User: The target is Hfq, a bacterial RNA-binding protein from the Terrabacteria group, and the binder is an antibody Fv.

Hfq: MARTPTNLQDAVLNQIRKGNIPVTVYLVNGVQLKGVIRAFDNFTVMLEHEGKQLMVYKHAISTVSPMRPVNYLPASANAEQRRPAPAEGPGGG

Starting antibody: VH: QVQLQQSGTELKKPGASVKISCKATGYTFTNPYFEWIKQRPGHGLEWIGEILPKFGFTNYNENFKGKATFTANTSSNTVYMQLSSLTSEDSAVYYCARTSSYGAPEYWGQGTLVTVSA VL: DIVMTQSQKFMSTSVGDRVSVTCKASQNIGSFLAWYQEKPGQSPKTLIYSASKRHSGVPDRFTGSASGTDFTLTITNVQSEDLAEYFCQQYFTQTETFGGGTKLEIK

In silico complex, binder last:
């Protein structure tokens, strides 16, 4: 078995990359990097930051914050996939 | 107005190689990726891979690693695909395409027919 | 790799009919599915993206829908110019994959 199933991290990174979505990458040391994800593999993310490429190791990333929403939830034909949770007791809501 | 112009038909012998060009003209694309797709009669479409010319990043379908090699000339907005060690299995129409803002191939070239015969 | 299966290789229909082309993904791909039309002698043209959104200039008689991993391209009021091969394609993973195609013949 040479390949593992696509995990959530890779799916989200790919949608951000293919969608040309700007991100802020927060590093575990507190540094923030703004740019566009251009490539990634199991260990690295290649970020275009200020017109230059920057290789960022995945283990140094705490958060990837895309500027636009990324939809990676399963689709459903002509129907809403999400249902509101049933209300319980008197809600503030 | 957006156009992808590919090089012409290629007739090759087994064992040779071929290089196909794809030049983008018209307005600047928002998504910088070029993609390559193979079409054999009766076999449908097969994604070969993609190239980001600015930084030379490539991503290949595992089935084409060692077969296809992508290069680019960013000043002429042209990408190339070389196919090595040609066999009859490589006889196909090859398309280049530009990736859309939603992430899938959107604008397609006219295709390049490659025929490999002894 | 994600396998995209179009179980019907050929379909035959008549002008004015309704036809559905199906495509099944081997795993969840969200809404990251496109449909392409390839008319004889022409390059593929995008019909549908994001599973259900029509590409610019595509007539309303083409609709895309999804249920889990089952995707459908529905053509209503089929016209003679709809003679083509139709492909689905997932772009959820870095390696994109296409269905095997469905050739639609018009009587």
């Amino acid at each position: 078995m040479a390949r593992t199933p696509t995990n959530l991290q890779d799916a989200v990174l790919n949608q951000i990359r293919k969608g040309n979505i700007p991100v802020t990458v927060y590093l575990v040391n507190g540094v923030q990097l703004k740019g566009v994800i251009r490539a990634f593999d199991n260990f690295t993310v290649m970020l275009e930051h200020e017109g230059k490429q920057l290789m960022v190791y995945k283990h140094a990333i705490s958060t990837v914050s895309p500027m636009r929403p990324v939809n990676y939830l399963p689709a459903s034909a002509n129907a809403e996939q999400r249902r509101p949770a049933p209300a319980e007791g008197p809600g503030g809501g | 107005q957006v156009q992808l112009q590919q090089s012409g038909t290629e007739l090759k012998k087994p064992g040779a190689s071929v290089k196909i060009s794809c030049k983008a003209t018209g307005y600047t694309f928002t998504n910088p990726y070029f993609e390559w797709i193979k079409q054999r009669p009766g076999h449908g479409l097969e994604w070969i891979g993609e190239i980001l010319p600015k930084f030379g990043f490539t991503n290949y379908n595992e089935n084409f690693k060692g077969k296809a090699t992508f290069t680019a000339n960013t000043s002429s907005n042209t990408v190339y695909m070389q196919l090595s060690s040609l066999t009859s299995e490589d006889s196909a129409v090859y398309y280049c395409a530009r990736t859309s803002s939603y992430g899938a191939p959107e604008y397609w070239g006219q295709g390049t027919l490659v025929t490999v015969s002894a | 790799d994600i396998v995209m299966t179009q179980s019907q290789k050929f379909m035959s229909t008549s002008v004015g009919d309704r036809v559905s082309v199906t495509c099944k993904a081997s795993q969840n791909i969200g809404s990251f599915l496109a449909w392409y039309q390839e008319k004889p002698g022409q390059s593929p043209k995008t019909l549908i993206y994001s599973a259900s959104k029509r590409h610019s200039g595509v007539p309303d008689r083409f609709t895309g829908s999804a249920s889990g991993t089952d995707f459908t391209l529905t053509i209503t009021n089929v016209q003679s110019e709809d003679l083509a091969e139709y492909f689905c394609q997932q772009y959820f993973t870095q390696t994109e994959t296409f269905g095997g195609g469905t050739k639609l013949e018009i009587k």

Where is the site?

Reply: It spans Hfq's helix around Asn14, Gln15, Arg17 and Lys18, strands bearing Arg38, Phe40 and Glu48, and the loop around Pro74. All structures and outcomes here are computed predictions, not measurements.

Numbering is sequential along each chain, not by an antibody scheme. Antibody residues are marked heavy-chain or light-chain; unmarked numbered residues are Hfq's. Each step is compared with the reference, the best design so far.

User: What does heavy-chain p.Asn31Glu / light-chain p.Gln94Leu do?

Reply: The calculation strongly disfavors it. In the reference, heavy-chain Asn31 hydrogen-bonds to the Lys18 backbone, and light-chain Gln94 rests against Asn14 and Phe40. The variant has no reliable placement, so neither substitution can be singled out.

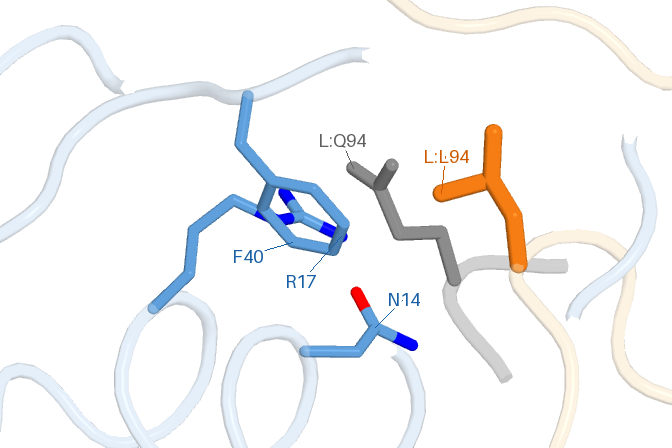
Light-chain p.Gln94Leu near Asn14, Arg17 and Phe40, with the old side chain gray, the new one orange and Hfq residues blue. Dashes in these pictures mark polar contacts in a single prediction; the text follows the consensus of the predictions, so the two can differ.

User: And heavy-chain p.Phe55Asp / light-chain p.Phe32Asn?

Reply: Computed binding drops sharply, and the binding geometry becomes uncertain. Heavy-chain Phe55 lies against Arg38, Glu48 and Gln53, and light-chain Phe32 against Gln15. Small polar replacements probably cover too little surface, and aspartate may repel Glu48.

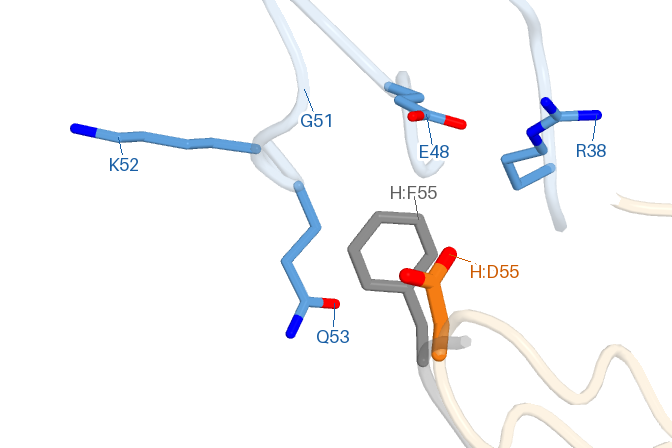
Heavy-chain p.Phe55Asp, overlaid on the earlier pose, near Arg38, Glu48 and Gln53.

User: What about heavy-chain p.Glu35Gln / light-chain p.Phe32Met / p.Phe92Asn / p.Gln94Asp?

Reply: Computed binding goes down. Light-chain Asp94 gains a salt bridge to Arg17 and light-chain Met32 still meets Gln15, but light-chain Asn92 gives up packing on Ala11. Heavy-chain positions 35 and 50 both lose their bridges to Lys18, which may outweigh the gain.

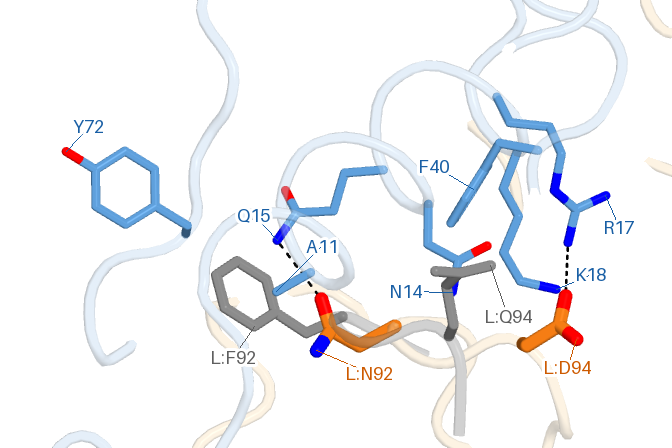
Light-chain p.Phe92Asn / p.Gln94Asp near Ala11, Gln15, Arg17 and Lys18.

User: How does heavy-chain p.Lys54Leu / p.Thr99Glu / light-chain p.Gln27His / p.Gln94Asp fare?

Reply: It is predicted to diminish binding greatly. Leucine cannot reproduce the salt bridge from heavy-chain Lys54 to Glu48, but with no dependable structure for the variant, that is only one possible cause.

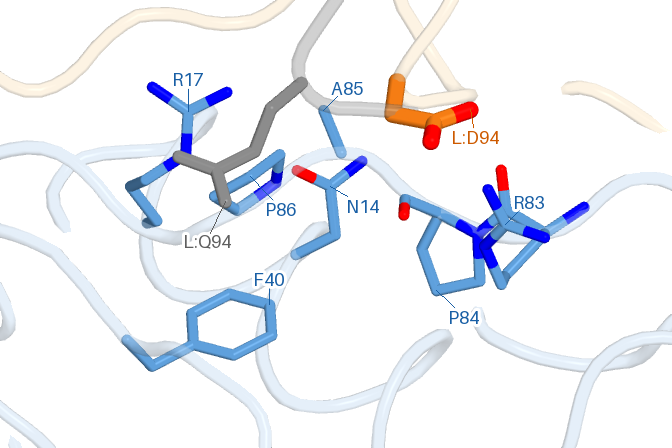
Light-chain p.Gln94Asp near Asn14, Arg17 and Phe40.

User: And heavy-chain p.Leu52Lys / p.Gly103Asp?

Reply: This step is heavily disfavored by the calculation, with no clear pose. Heavy-chain Leu52 sits against Arg38, so lysine there plausibly brings like charges together. Heavy-chain Gly103 only grazes Lys18, and its replacement's role is unknown.

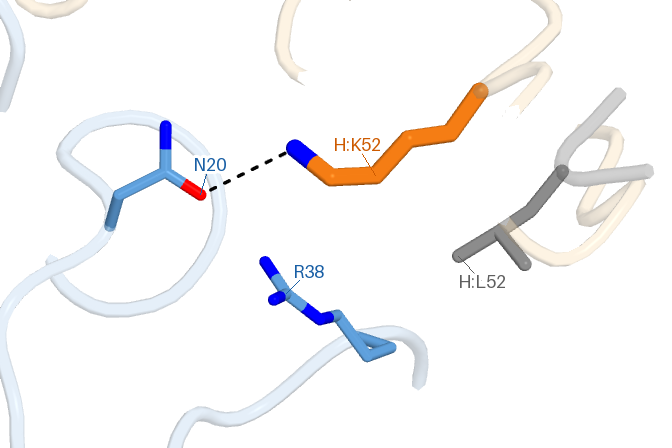
Heavy-chain p.Leu52Lys near Asn20 and Arg38.

User: What follows from heavy-chain p.Leu52Trp / light-chain p.Thr93Tyr?

Reply: Computed binding falls steeply, again without a trustworthy complex. The reference leucine meets Arg38, while light-chain Thr93 touches Thr6 and hydrogen-bonds through its backbone to Asn14. Bulky rings may crowd either spot.

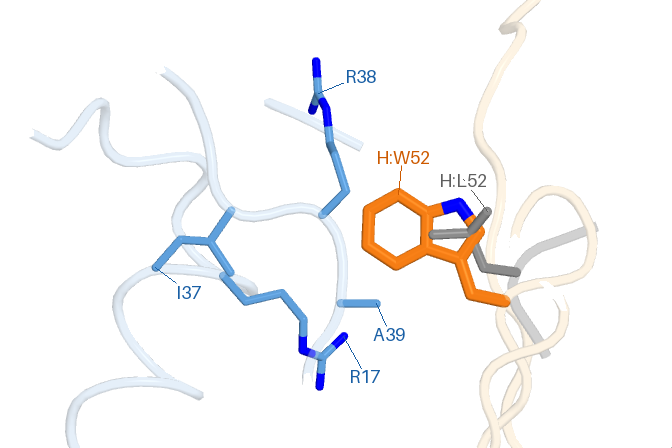
Heavy-chain p.Leu52Trp near Arg17, Arg38 and Ala39.

User: What about heavy-chain p.Thr99Trp / light-chain p.Phe32His?

Reply: Computed binding goes up, and this becomes the reference. Where threonine meets only Lys18, heavy-chain Trp99 also reaches Arg17. Light-chain His32 keeps a ring against Gln15 and adds a hydrogen bond to it. Together these gains apparently outweigh losing heavy-chain Glu50's bridge to Lys18 and heavy-chain Phe55's contact with Arg38.

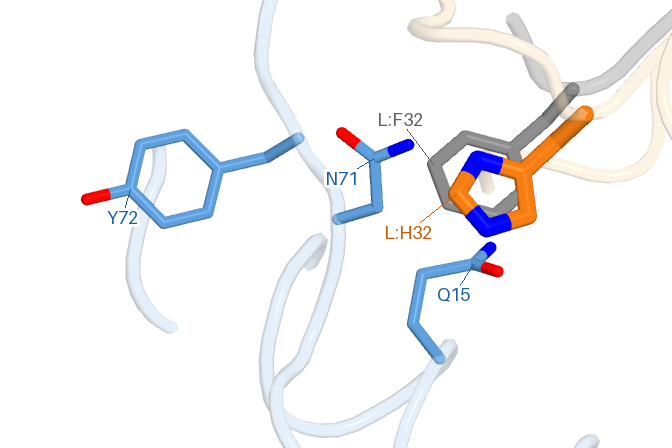
Light-chain p.Phe32His near Gln15, Asn71 and Tyr72.

User: And heavy-chain p.Tyr33Asp / light-chain p.Asn28Ser?

Reply: The calculation strongly disfavors the pair and cannot place it confidently. Heavy-chain Tyr33 hydrogen-bonds to the Arg38 backbone, a reach aspartate probably lacks. Light-chain Asn28's contact with Pro74 may also suffer.

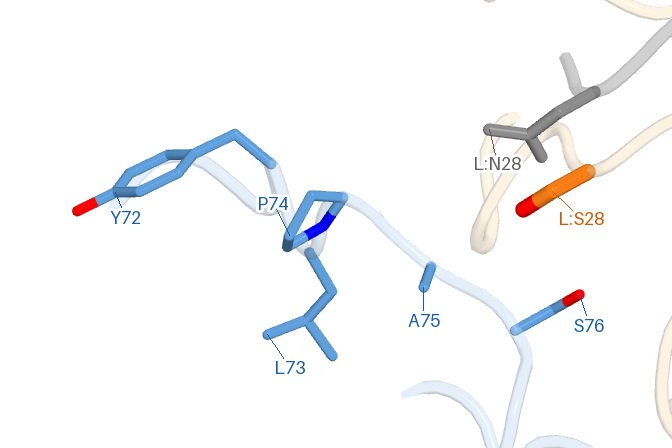
Light-chain p.Asn28Ser near Leu73, Pro74 and Ala75.

User: How does heavy-chain p.Leu52Asp / light-chain p.Gly30Leu / p.Phe92Thr / p.Gln94Ile fare?

Reply: It is predicted to boost binding, and all four substitutions carry forward. In a shifted pose, light-chain Leu30 takes over the Tyr72 contact from light-chain Phe92, and light-chain Ile94 sits on Phe40, both pairing hydrocarbon with an aromatic ring. Heavy-chain Asp52 only brushes Arg38, while heavy-chain Glu50 regains its Lys18 bridge. No substitution can be credited alone.

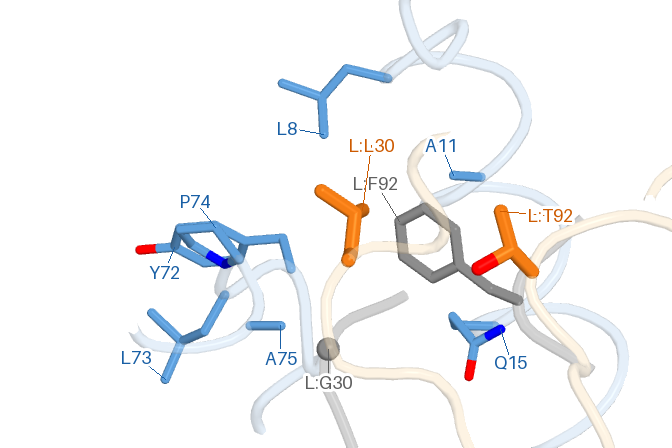
Light-chain p.Phe92Thr / p.Gly30Leu near Ala11, Gln15 and Tyr72.

User: What does heavy-chain p.Asp52Leu / p.Lys54Gln do?

Reply: Computed binding goes down. The pose moves and leucine restores packing against Arg38, but glutamine forfeits the lysine's salt bridge to Glu48. Charge matching may matter more here than the recovered packing.

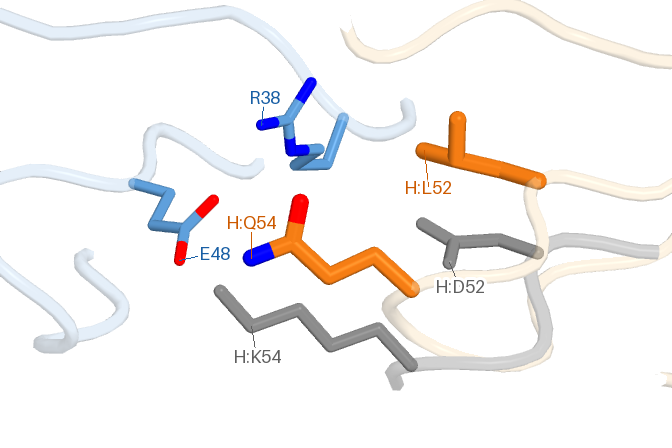
Heavy-chain p.Asp52Leu / p.Lys54Gln near Arg38 and Glu48.

User: And heavy-chain p.Asn31Asp / p.Pro32Tyr?

Reply: The calculation favors this pair, making it the reference. Heavy-chain Asp31 loses the asparagine's hydrogen bond to the Lys18 backbone. However, heavy-chain Tyr32 trades proline's Arg38 contact for Gly19 and Asn20, and heavy-chain Tyr33 settles against Arg17 and Lys18. Better coverage of the helix end is a plausible explanation.

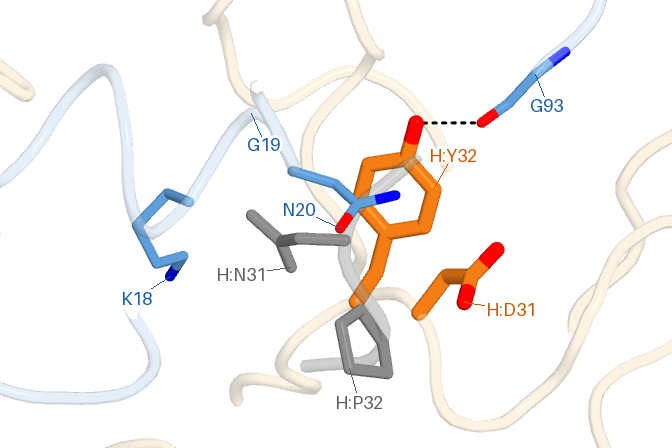
Heavy-chain p.Pro32Tyr / p.Asn31Asp near Lys18, Gly19 and Asn20, with the old binder overlaid on the new pose.

User: What about heavy-chain p.Glu50Leu / light-chain p.Ser50Thr?

Reply: Computed binding plunges. Heavy-chain Glu50 forms salt bridges with Arg17 and Lys18, whereas leucine hardly reaches Arg17. Light-chain Thr50 also loses serine's hydrogen bond to Asn71. Removing a counter-charge from this basic patch is a likely cost, though it is not isolated.

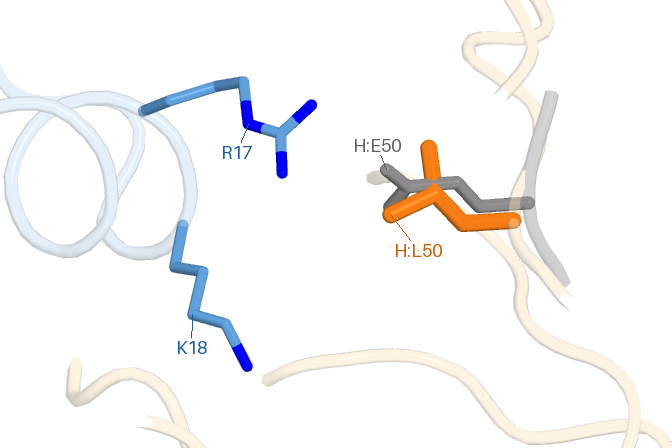
Heavy-chain p.Glu50Leu near Arg17 and Lys18.

User: And heavy-chain p.Tyr32Phe / light-chain p.Ile94Met?

Reply: These are predicted to diminish binding. Lacking the hydroxyl, heavy-chain Phe32 keeps Asn20 but loses Gly19, and heavy-chain Tyr33 comes away from Lys18. Light-chain Met94 retains Phe40 and adds Arg17, apparently without compensating.

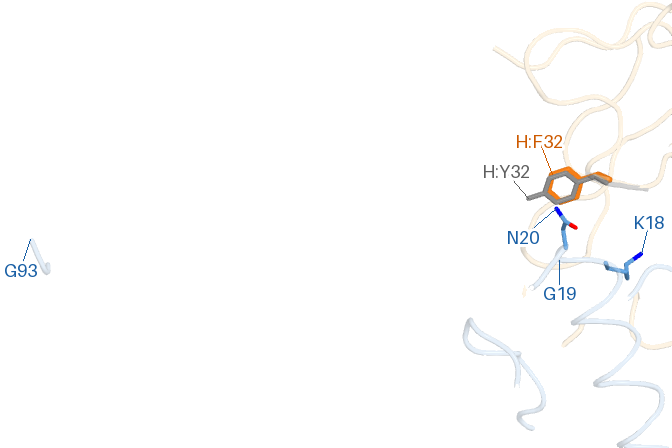
Heavy-chain p.Tyr32Phe near Lys18, Gly19 and Asn20.

User: What follows from heavy-chain p.Ser100Phe / light-chain p.Ser31Arg / p.Ile94Val / p.Glu96Val?

Reply: The set is disfavored by the calculation. Light-chain Arg31 exchanges serine's hydrogen bonds with Asn71 and Leu73 for packing against Pro74 and Ala75, and light-chain Val96 loses the salt bridge to Lys18. Those polar losses seem the likeliest causes, since light-chain Val94 still meets Phe40 and heavy-chain Phe100 finds no lasting partner.

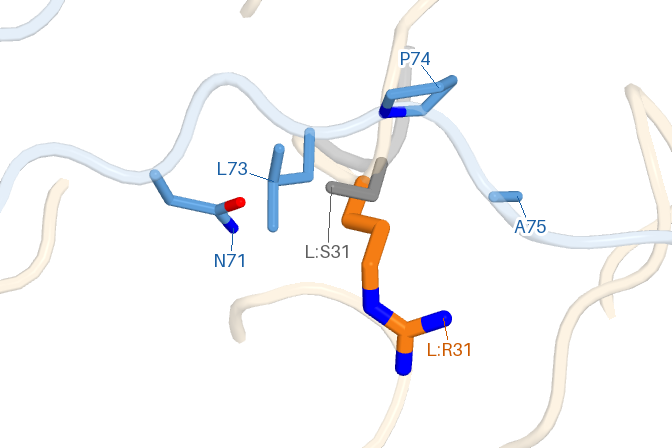
Light-chain p.Ser31Arg near Asn71, Leu73, Pro74 and Ala75.

User: How does heavy-chain p.Tyr33Phe / p.Phe57His / light-chain p.Ser56Tyr / p.Ile94Pro fare?

Reply: Computed binding goes far down, and the antibody shifts. Heavy-chain Phe33 lacks the hydrogen bond to the Arg38 backbone, heavy-chain His57 loses Ala39 and Met46, and light-chain Pro94 leaves Phe40. Light-chain Tyr56 picks up Arg83, seemingly little compensation for such widespread losses.

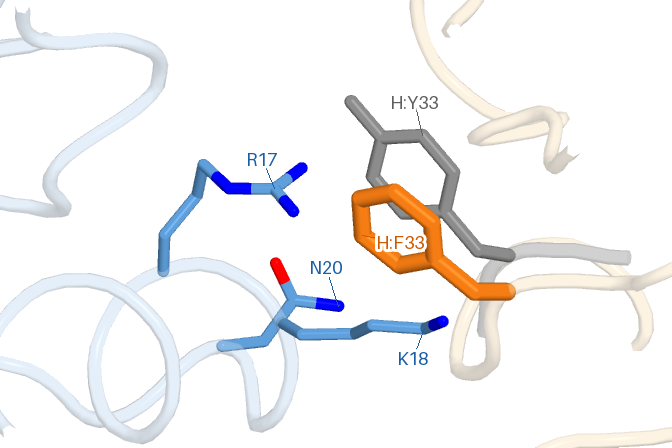
Heavy-chain p.Tyr33Phe near Arg17, Lys18 and Asn20, with the old binder overlaid on the new pose.

User: And heavy-chain p.Tyr33Phe / p.Asp52Leu?

Reply: The calculation disfavors it. Phenylalanine still covers Arg17 and Lys18 but has no hydroxyl for the Arg38 backbone. Heavy-chain Asp52 forms a salt bridge with Arg38 in the current reference, which leucine replaces with packing. The pose shifts, bringing heavy-chain Lys54 near Arg38, and that repulsion may offset a new bridge from heavy-chain Asp31.

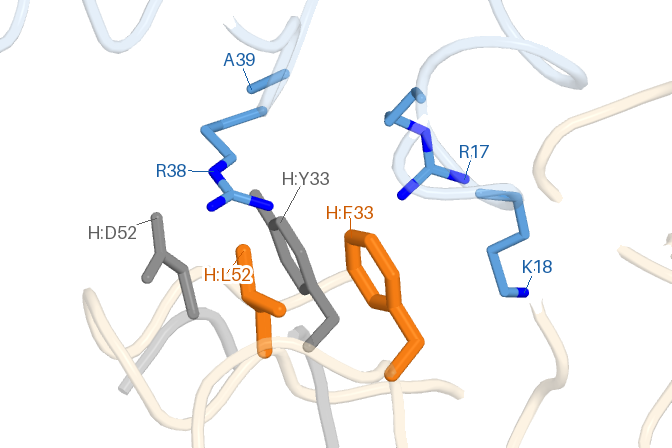
Heavy-chain p.Tyr33Phe / p.Asp52Leu near Arg17, Lys18 and Arg38.

User: What about heavy-chain p.Thr30Gln / p.Tyr102Lys / light-chain p.Asn28His / p.Ile29Leu?

Reply: Computed binding goes down, which the local contacts do not explain: backbone hydrogen bonds to Arg38 and Thr6 persist. Elsewhere, heavy-chain Trp99 loses Gln15 and light-chain Ala66 loses its backbone pairing with Ala77, suggesting an indirect effect.

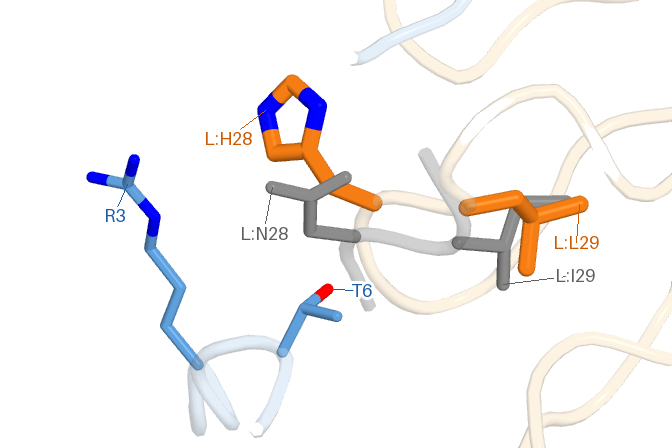
Light-chain p.Asn28His / p.Ile29Leu near Arg3 and Thr6.

User: What does light-chain p.Leu30Met / p.Ser31Leu / p.Ser56His / p.Ile94Leu do?

Reply: It is predicted to diminish binding severely. Light-chain Met30 meets Leu8 and Ala11 instead of Tyr72, and light-chain Leu31 replaces the hydrogen bonds to Asn71 and Leu73 with packing. Phe40 stays covered, but the pose changes and heavy-chain Tyr33 leaves Arg17 and Lys18. A looser hold on Hfq's loop may unsettle the wider interface.

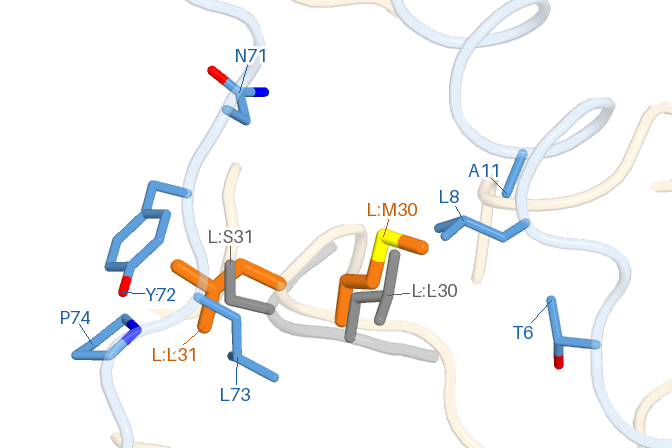
Light-chain p.Leu30Met / p.Ser31Leu near Leu8, Ala11, Asn71, Tyr72 and Leu73.

User: Which design is best overall?

Reply: The reference established by heavy-chain p.Asn31Asp / p.Pro32Tyr. It also carries heavy-chain p.Leu52Asp / p.Thr99Trp and light-chain p.Gly30Leu / p.Phe32His / p.Phe92Thr / p.Gln94Ile. The calculation strongly favors it over the start and predicts its interface confidently.

Its sequence: VH: QVQLQQSGTELKKPGASVKISCKATGYTFTDYYFEWIKQRPGHGLEWIGEIDPKFGFTNYNENFKGKATFTANTSSNTVYMQLSSLTSEDSAVYYCARWSSYGAPEYWGQGTLVTVSA VL: DIVMTQSQKFMSTSVGDRVSVTCKASQNILSHLAWYQEKPGQSPKTLIYSASKRHSGVPDRFTGSASGTDFTLTITNVQSEDLAEYFCQQYTTITETFGGGTKLEIK

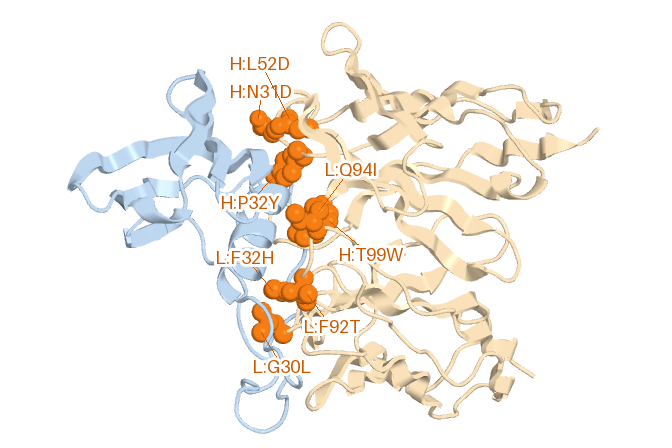
The whole final complex, with Hfq pale blue, the antibody pale orange and side chains differing from the start as orange spheres.

User: What does this target want from a binder?

Reply: The predictions favor matched charges: heavy-chain Glu35, heavy-chain Glu50 and light-chain Glu96 around the Arg17 and Lys18 patch, heavy-chain Asp52 beside Arg38, and heavy-chain Lys54 opposite Glu48.

They also favor aromatic cover, with tyrosines at heavy-chain 32 and 33 and tryptophan at heavy-chain 99 over the helix, and phenylalanines at heavy-chain 55 and 57 over the strands. Light-chain Leu30 and light-chain Ile94 give Tyr72 and Phe40 aliphatic partners, while light-chain serines 31 and 50 and light-chain His32 supply hydrogen bonds around Asn71.

Because substitutions come in groups, these preferences are inferences. The disfavored designs suggest avoiding uncharged replacements for the salt-bridging residues, lysine or tryptophan at heavy-chain 52, loss of those tyrosine hydroxyls, and bulky side chains at light-chain 31.